Student: A tyrosine sits among the leucines and phenylalanines of this site, on a putative transcription regulator from Lapidilactobacillus. How does the minibinder meet it?

Target: MKKVGRLARDPEKEKRIIDESMAEFAAHGYHQTRIEDIAEKAAVSKGLVFKYYQSKAHLYFVVLKEAAARVMAVADLHVWQDSEDLVAMVVNATQYKIKLQLTYQVEFKVLLDAYVRIKQLPEEAREFMQKGLMNNLDLRNQLSMPVLDRLKLKPGVRKEDVYEMLTMLEDSYATKIQQYLLAHPKMDRVEEMDELIETLARYLRIFEHGFMAE

Starting binder: MKMTDEEKFRFMVSALRDLFEEYRRLVENGELDPKKFFMKAYNKFKEFADNGDFDSSEAAAFFALLLLLARLMLSDDEFYAFMEMIAEEDR

Predicted complex (target, then binder):
């Protein structure tokens, strides 16, 4: 067994425990996951898991934090900020979100399950997820405003009102994507949702034409 | 009396907000019939459009937004049924 200087945690064991915990929580959810199964798959003792993380609830919180960090480390803000117009922004952002979900399936599975069951989570995990939701709303605002600033809106149309409408729509299409992926578990390419994306683009162009200056 | 462009857009934002609030309320209460919900919304939109306050591009924008929401919230079968019902009423 490899030793790490003083009584510091072994980074390799830490990584194995986190990776196996994330997979187990994604597959079974918080309540059905057993620490014994995590320890076995990580090739460590149950005692070591509790030594590092103190409880199942705290381990779960650490796993949610790591899943979020992995997704955020690859976030490409230019998908939003460089879009030429509203339709391009929504289409590009939607395609990018589908790609992230397909690429980071375990991370998204554990995070989305936590979001859906947020009221039933242990307190530390619930607080983390609530704070993350608020930060996501702030981030959406920051990403959208450069595009909204470039739009030539009809007199009296405010970009804040356009943003509010986009937020309502984004919540709706996030739900649709989740339902589609659950119904098509073997989906592995963003292009398999092209019909939905084309429909979004078509209707958003009609919407824009009604309220933008020419 | 014609609405200003500001009044028309604010009316649309308010209508969307009310639609989402009612949708959430019906879902929470287990009372949502999605196709019936969107037919009710369509008929309300048609009433407002028939009052002549919106030009053709503004009316199309309201309709496109309603269709976008229906496409996102309804199953494929429900959406096609909704579209057929609209086509019959919009003759």
């Amino acid at each position: 067994m490899k030793k790490v200087g003083r009584l510091a945690r072994d980074p390799e064991k830490e990584k194995r425990i986190i990776d196996e915990s994330m997979a187990e929580f994604a597959a079974h959810g918080y309540h059905q996951t057993r620490i014994e199964d995590i320890a076995e798959k990580a090739a460590v003792s149950k005692g070591l898991v509790f030594k590092y993380y103190q409880s199942k609830a705290h381990l779960y919180f650490v796993v949610l934090k790591e899943a979020a960090a992995r997704v955020m480390a690859v976030a490409d803000l230019h998908v939003w900020q460089d879009s030429e117009d509203l339709v391009a922004m929504v289409v590009n952002a939607t395609q990018y979100k589908i790609k992230l979900q397909l690429t980071y399936q375990v991370e998204f599975k554990v995070l989305l399950d936590a979001y859906v069951r947020i009221k039933q989570l242990p307190e530390e995990a619930r607080e983390f997820m609530q704070k993350g939701l608020m930060n996501n709303l702030d981030l959406r605002n920051q990403l959208s405003m450069p595009v909204l600033d470039r739009l030539k809106l009809k007199p009296g149309v405010r970009k804040e009102d356009v943003y509010e409408m986009l937020t309502m729509l984004e919540d709706s299409y996030a739900t649709k994507i989740q339902q589609y992926l659950l119904a098509h578990p073997k989906m592995d390419r963003v292009e398999e949702m092209d019909e939905l994306i084309e429909t979004l683009a078509r209707y958003l162009r009609i919407f824009e034409h009604g309220f933008m200056a020419e | 009396m014609k609405m200003t462009d500001e009044e028309k857009f604010r009316f649309m934002v308010s209508a969307l907000r009310d639609l989402f609030e009612e949708y959430r309320r019906l879902v929470e209460n287990g009372e949502l019939d999605p196709k019936k919900f969107f037919m009710k919304a369509y008929n309300k939109f048609k009433e407002f459009a028939d009052n002549g306050d919106f030009d053709s591009s503004e009316a199309a924008a309201f309709f496109a937004l309603l269709l976008l929401l229906a496409r996102l919230m309804l199953s494929d079968d429900e959406f096609y049924a909704f579209m057929e019902m609209i086509a019959e009423e919009d003759r």

Tutor: That is target Y203, met by A64, L67 and L68 of binder helix 3. Binder helix 1 covers target M165 and M168 and reaches the acidic D161 and E164. Every structure and binding outcome here is computed, and none is measured. Each candidate is compared with the reference, the best design so far.

Student: What does D5P+A61G do?

Tutor: It is predicted to improve binding and becomes the reference. In helix 1, P5 removes a negative charge and grazes target P155 and G156. In helix 3, G61 gives up alanine's packing against target F207 and F211 for lighter contact extending to I206 and G210. Losing the methyl may let the helix settle better, but neither substitution is tested alone.

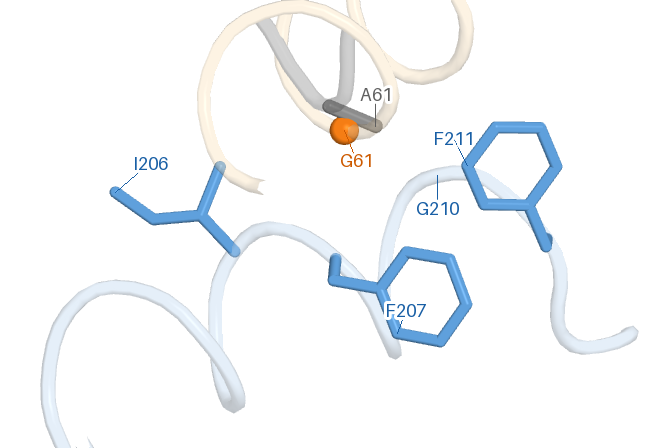
Binder A61G, old side chain gray and new orange, with target I206, F207, G210 and F211 in blue. Throughout, dashed lines are the polar contacts of just the one model drawn; some don't hold up in repeat predictions, and the text doesn't count them.

Student: And L65N?

Tutor: Predicted affinity falls sharply. Binder L65, in helix 3, rests against target M165, L169 and F207, and with asparagine the binder cannot be placed reliably. Burying a polar amide among those greasy side chains probably leaves its hydrogen bonds unsatisfied. Leucine stays.

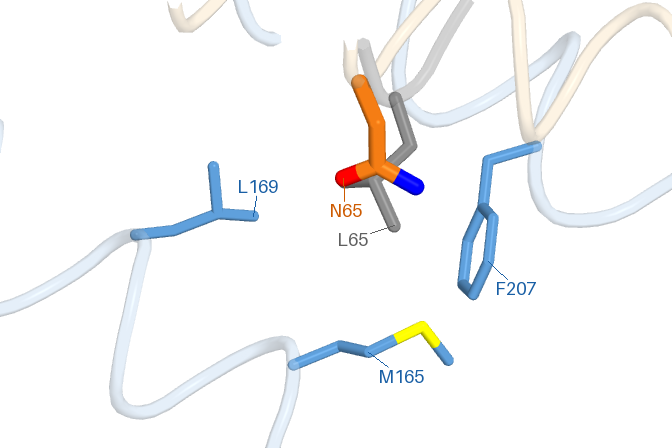
Binder L65N overlaid on the earlier pose, with target M165, L169 and F207.

Student: What about M73L?

Tutor: Predicted affinity rises, so L73 is carried forward. Methionine at this end of helix 3 only brushes target S172, whereas leucine sits firmly against it. The shorter, branched side chain may fit with less flexibility to lose.

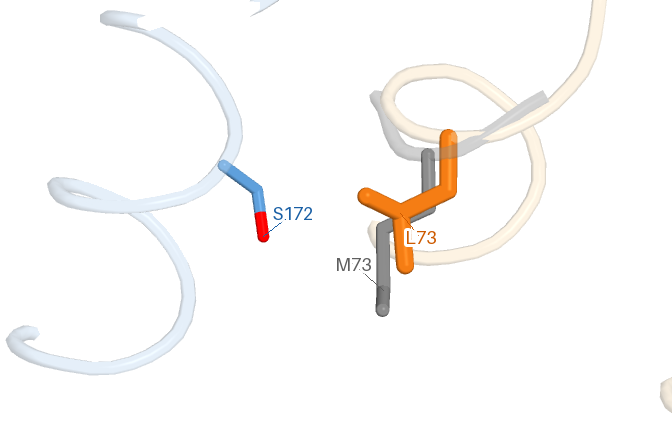
Binder M73L beside target S172.

Student: How does R10W+F20R+A60V+L68W fare?

Tutor: It is predicted to destabilize the complex severely and is dropped. No dependable binding position emerges. Binder L68 nestles among target L169, L200, Y203 and L204, where tryptophan may be too large. R10W also removes a salt bridge to target D161, while binder F20 and A60 have only slight contacts to lose. The blame cannot be divided.

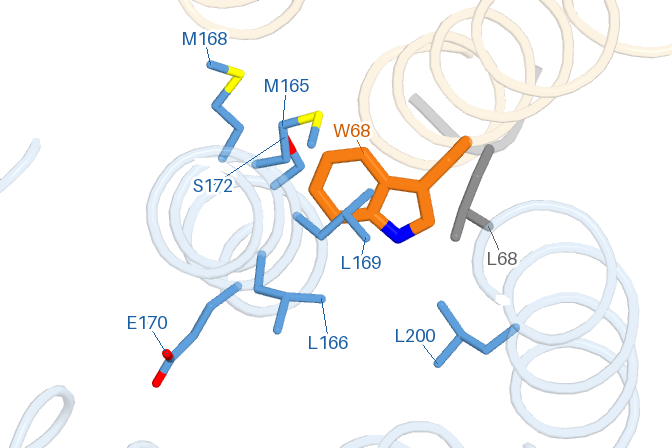
Binder L68W overlaid on the earlier pose, with target M165, L169, S172 and L200.

Student: And F62K+L67F+L68K+Y80F?

Tutor: Predicted affinity drops steeply, and the reference stands. The binder's placement becomes uncertain. Lysines replace binder L68 and F62, which leans on target F211, so charge on hydrophobic surface is a likely cause. Any effect of changing binder L67, against target Y203, or Y80, near target E195, is hidden.

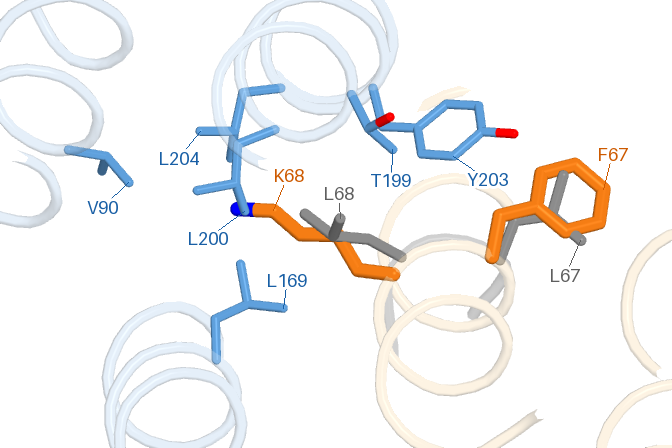
Binder L68K+L67F overlaid on the earlier pose, with target L169, L200, Y203 and L204.

Student: What happens with P5N+F9M+S57K+L67K?

Tutor: This candidate is predicted to stabilize the complex and takes over as the reference. Where proline only grazed the target's loop, N5 meets K154 and hydrogen-bonds to the P155 backbone. Flexible M9 keeps target V157, leaves F211 and reaches D161, V162 and F207. Binder K57 trades serine's hydrogen bond with target K154 for contact with H209. K67 still lies against target Y203, probably through its hydrocarbon stem. Some packing is lost elsewhere, and the gain belongs to the set.

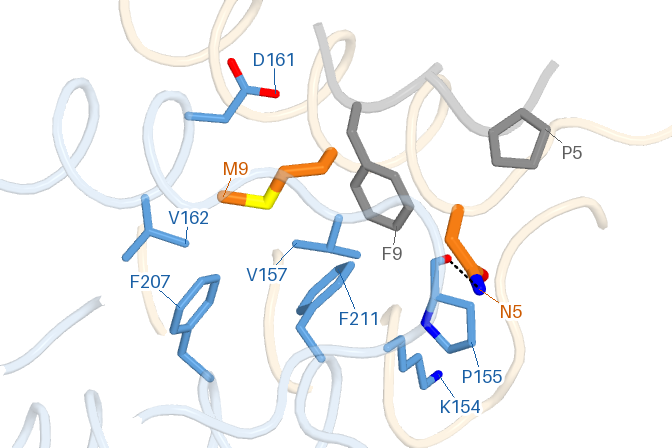
Binder F9M+P5N with target K154, P155, V157, D161, V162 and F207.

Student: What of V13M+R71Y+L72R?

Tutor: It is predicted to impair binding badly and is set aside, with no trustworthy arrangement of the chains. Binder L72 fits among target L169, S172, Y173 and L200, a largely nonpolar patch that probably resists arginine. However, binder V13, against target D161 and E164, and R71, against L196 and T199, change too.

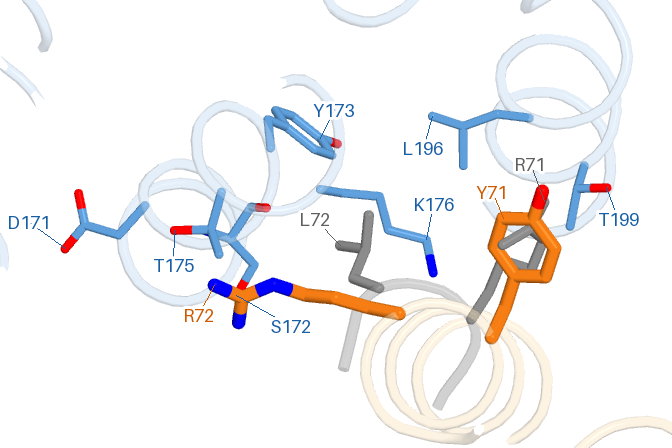
Binder L72R+R71Y overlaid on the earlier pose, with target S172, Y173, K176, L196 and T199.

Student: And F20L+R71Y+L74I?

Tutor: Predicted affinity rises, and all three enter the reference. Binder R71 held a positive charge near target K176. Neutral Y71 lies against that lysine, makes a backbone hydrogen bond to it, and keeps target L196 and T199. Binder L20 meets target M168 more fully than phenylalanine did, while I74, in a loop, loses leucine's backbone hydrogen bond to K176. Relief of repulsion is a plausible reason, though not isolated. Tyrosine is tolerated here, which points suspicion for the previous result toward L72R or V13M.

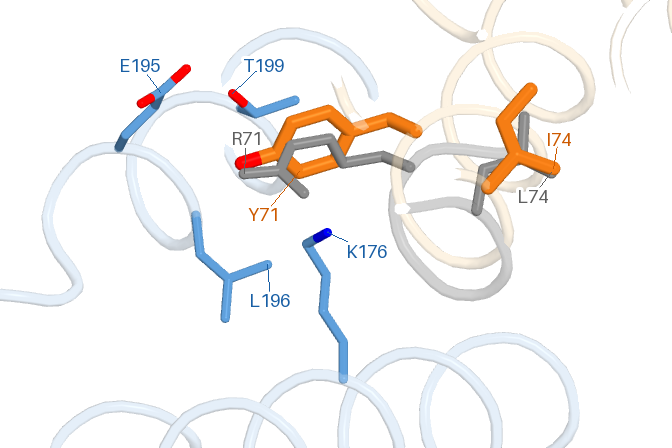
Binder R71Y+L74I with target K176, E195, L196 and T199.

Student: What does D53G+F62H+A87E give?

Tutor: A large fall in predicted affinity, so it is discarded. None of these positions touches the target consistently, before or after, so their contacts do not explain it. Yet the binder shifts, its M9 leaving target F207 and its M12 and E58 leaving F211. An effect on the binder's own fold is possible.

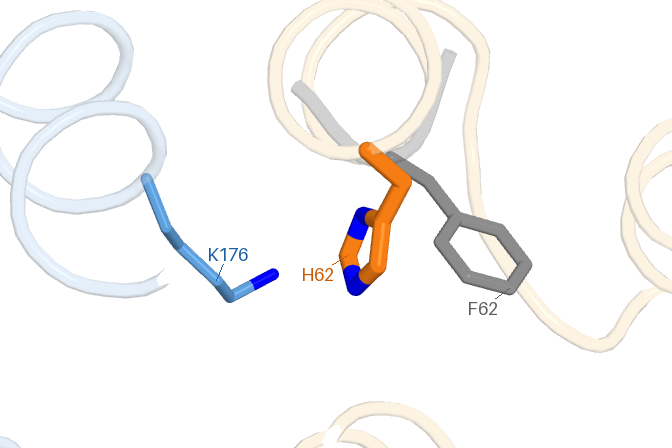
Binder F62H with target K176, the old binder overlaid on the new pose.

Student: How about E6Q+D55Y+A60P+A64F?

Tutor: The complex is predicted to be greatly destabilized, with no settled binding position, and the reference holds. Binder A64 tucks against target Y203 and I206, where phenylalanine may not fit. Proline at 60 could distort helix 3, D55Y removes a salt bridge to target K154, and E6Q removes a negative charge beside target R158. Any of these could contribute.

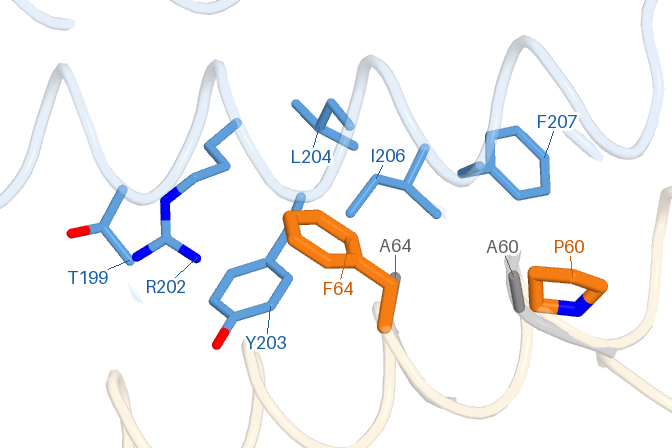
Binder A64F+A60P overlaid on the earlier pose, with target R202, Y203, I206 and F207.

Student: And M12W+R17M+E58L+L68F?

Tutor: It is predicted to impair binding severely and is not kept. The chains find no reliable fit. Binder R17 and E58 give up the charges that pair with target E164 and K154, respectively. Bulky rings also replace binder M12, against target F207 and F211, and L68, against L169, L200 and Y203. Lost salt bridges and crowding are both plausible.

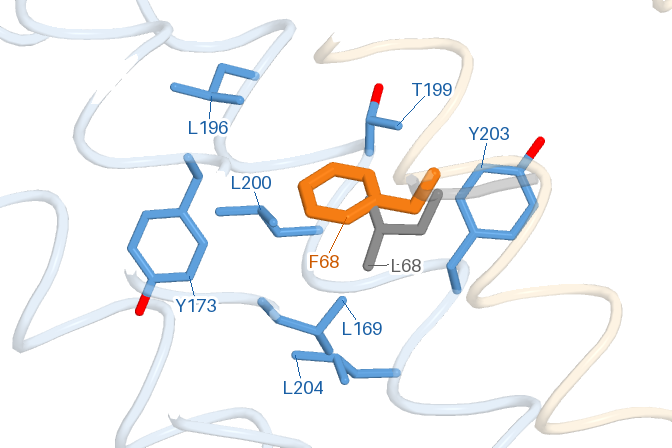
Binder L68F overlaid on the earlier pose, with target L169, L200, Y203 and L204.

Student: What about R10K+L72F?

Tutor: Predicted affinity is about the same, so the reference remains. Binder K10 preserves arginine's salt bridge to target D161 and its closeness to the like-charged R158. F72 keeps leucine's contacts with target S172, Y173 and L200 and adds L196.

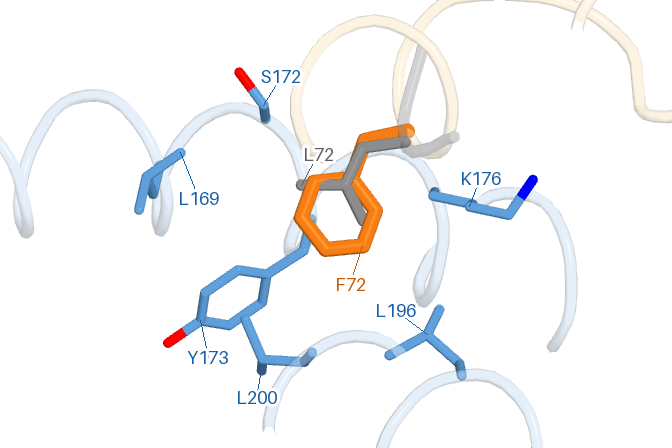
Binder L72F with target S172, Y173, L196 and L200.

Student: And R24K+L72F?

Tutor: Predicted binding hardly moves, and neither is adopted. Binder position 24 has no lasting target contact with either side chain. F72 additionally reaches target K176 and L196, but binder Y71 loses its packing against K176, perhaps an even exchange.

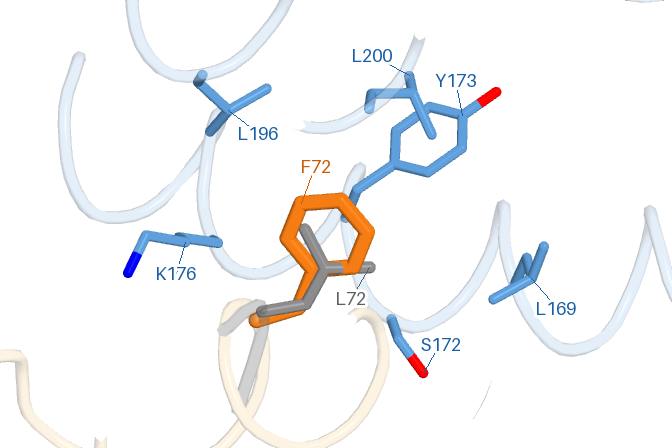
Binder L72F with target Y173, K176, L196 and L200.

Student: What does L16F do?

Tutor: It leaves predicted affinity essentially unchanged, and leucine stays. This helix 1 position switches from target M168 to M165. Binder V13 gains target M165 and binder L65 gains L169, while M9 loses target V157. The packing seems rearranged to no net benefit.

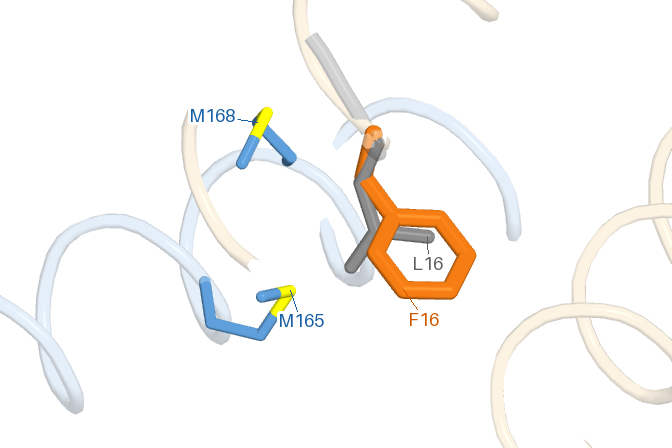
Binder L16F with target M165 and M168.

Student: And L72F alone?

Tutor: Predicted stability stays level, so the reference keeps L72. The ring again adds target L196, and binder L68 picks up target T199. This patch appears to accept either hydrophobic side chain, and extra contact need not bring a predicted gain.

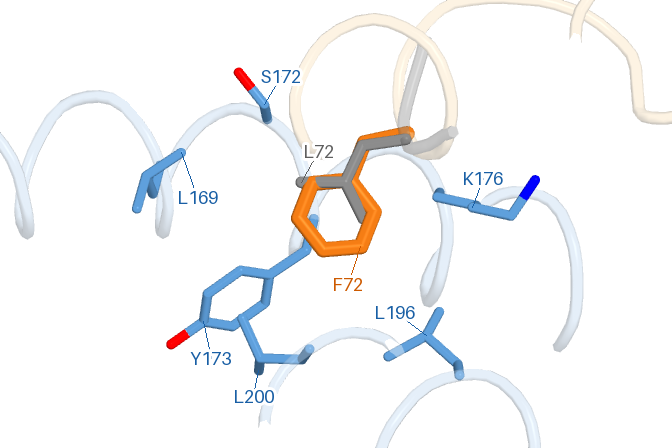
Binder L72F with target L169, S172, Y173, L196 and L200.

Student: How does A64L+L68V turn out?

Tutor: Predicted affinity plunges, the binder's position is unresolved, and the pair is rejected. Binder A64 and L68 lie a helical turn apart, both against target Y203. Leucine may crowd position 64, while shorter valine, also less suited to helices, may fail to reach target L169 and L200. Either could suffice.

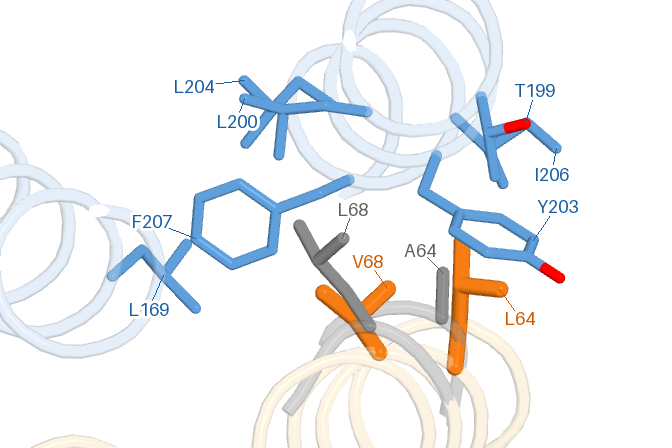
Binder L68V+A64L with target L169, L200, Y203 and I206.

Student: What about N5R+L16K+L69Y+Y71F?

Tutor: It is predicted to destabilize the complex greatly, giving no credible placement, and the reference is retained. L16K brings charge to target M168, and L69Y brings bulk to target L169. N5R puts a positive side chain by target K154, and Y71F removes a hydroxyl from the ring lying against K176. Their separate effects are unknown.

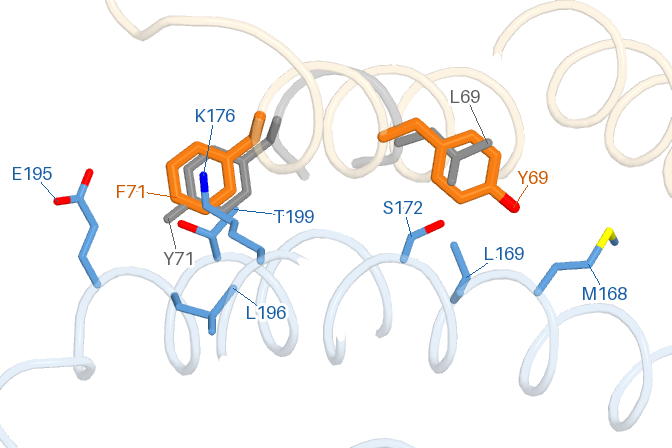
Binder Y71F+L69Y overlaid on the earlier pose, with target M168, L169, K176 and L196.

Student: And E58F+Y71E?

Tutor: This pair is predicted to impair binding heavily and is dropped, with the bound arrangement left in doubt. E58F removes the salt bridge to target K154, and Y71E removes the ring covering target K176, L196 and T199. Glutamate might seem a natural partner for K176, but it probably suits the neighbouring leucine poorly. Neither substitution is isolated.

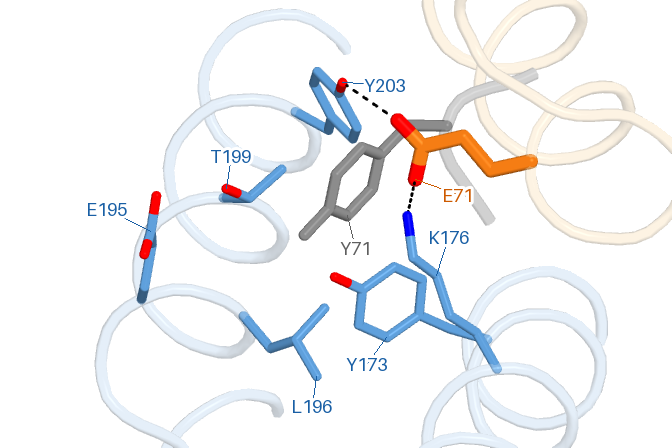
Binder Y71E with target K176, E195, L196 and T199.

Student: Which design comes out best overall?

Tutor: The reference carrying D5N+F9M+F20L+S57K+A61G+L67K+R71Y+M73L+L74I. Its predicted binding is far better than the starting design's, and its interface is modelled with confidence.

Final binder: MKMTNEEKMRFMVSALRDLLEEYRRLVENGELDPKKFFMKAYNKFKEFADNGDFDSKEAAGFFALLKLLAYLLISDDEFYAFMEMIAEEDR

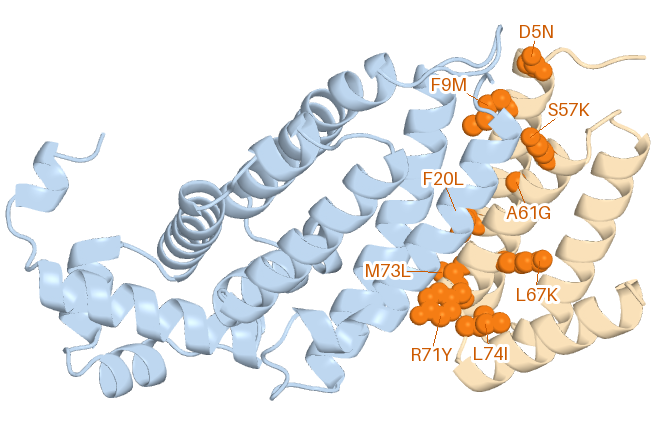
The whole final complex, target pale blue and binder pale orange, with side chains that differ from the start as orange spheres.

Student: So what does this target want from a binder?

Tutor: The predictions favor a closely fitted hydrophobic face on helix 3: small A64 against target Y203 and I206, L65 against M165 and F207, and L68 among L169, L200 and Y203. Every candidate replacing L68 fares far worse, though always alongside other substitutions. Binder position 72 takes leucine or phenylalanine, and 73 prefers leucine to methionine. On helix 1, the best design uses M9 and M12 to cover target F207, and L16 and L20 to cover M168.

Around that core, the predictions favor designs with matched polar partners: binder R10 with target D161, R17 with E164, D55 and E58 with K154, and K57 with E214. Binder N5 bonds to the target's loop, and uncharged Y71 lies beside target K176.

They argue most directly against polar asparagine at binder position 65. From combined substitutions, they also suggest avoiding charge at 16, 68 or 72, extra bulk at 64 or 68, proline within helix 3, and loss of the surrounding salt bridges.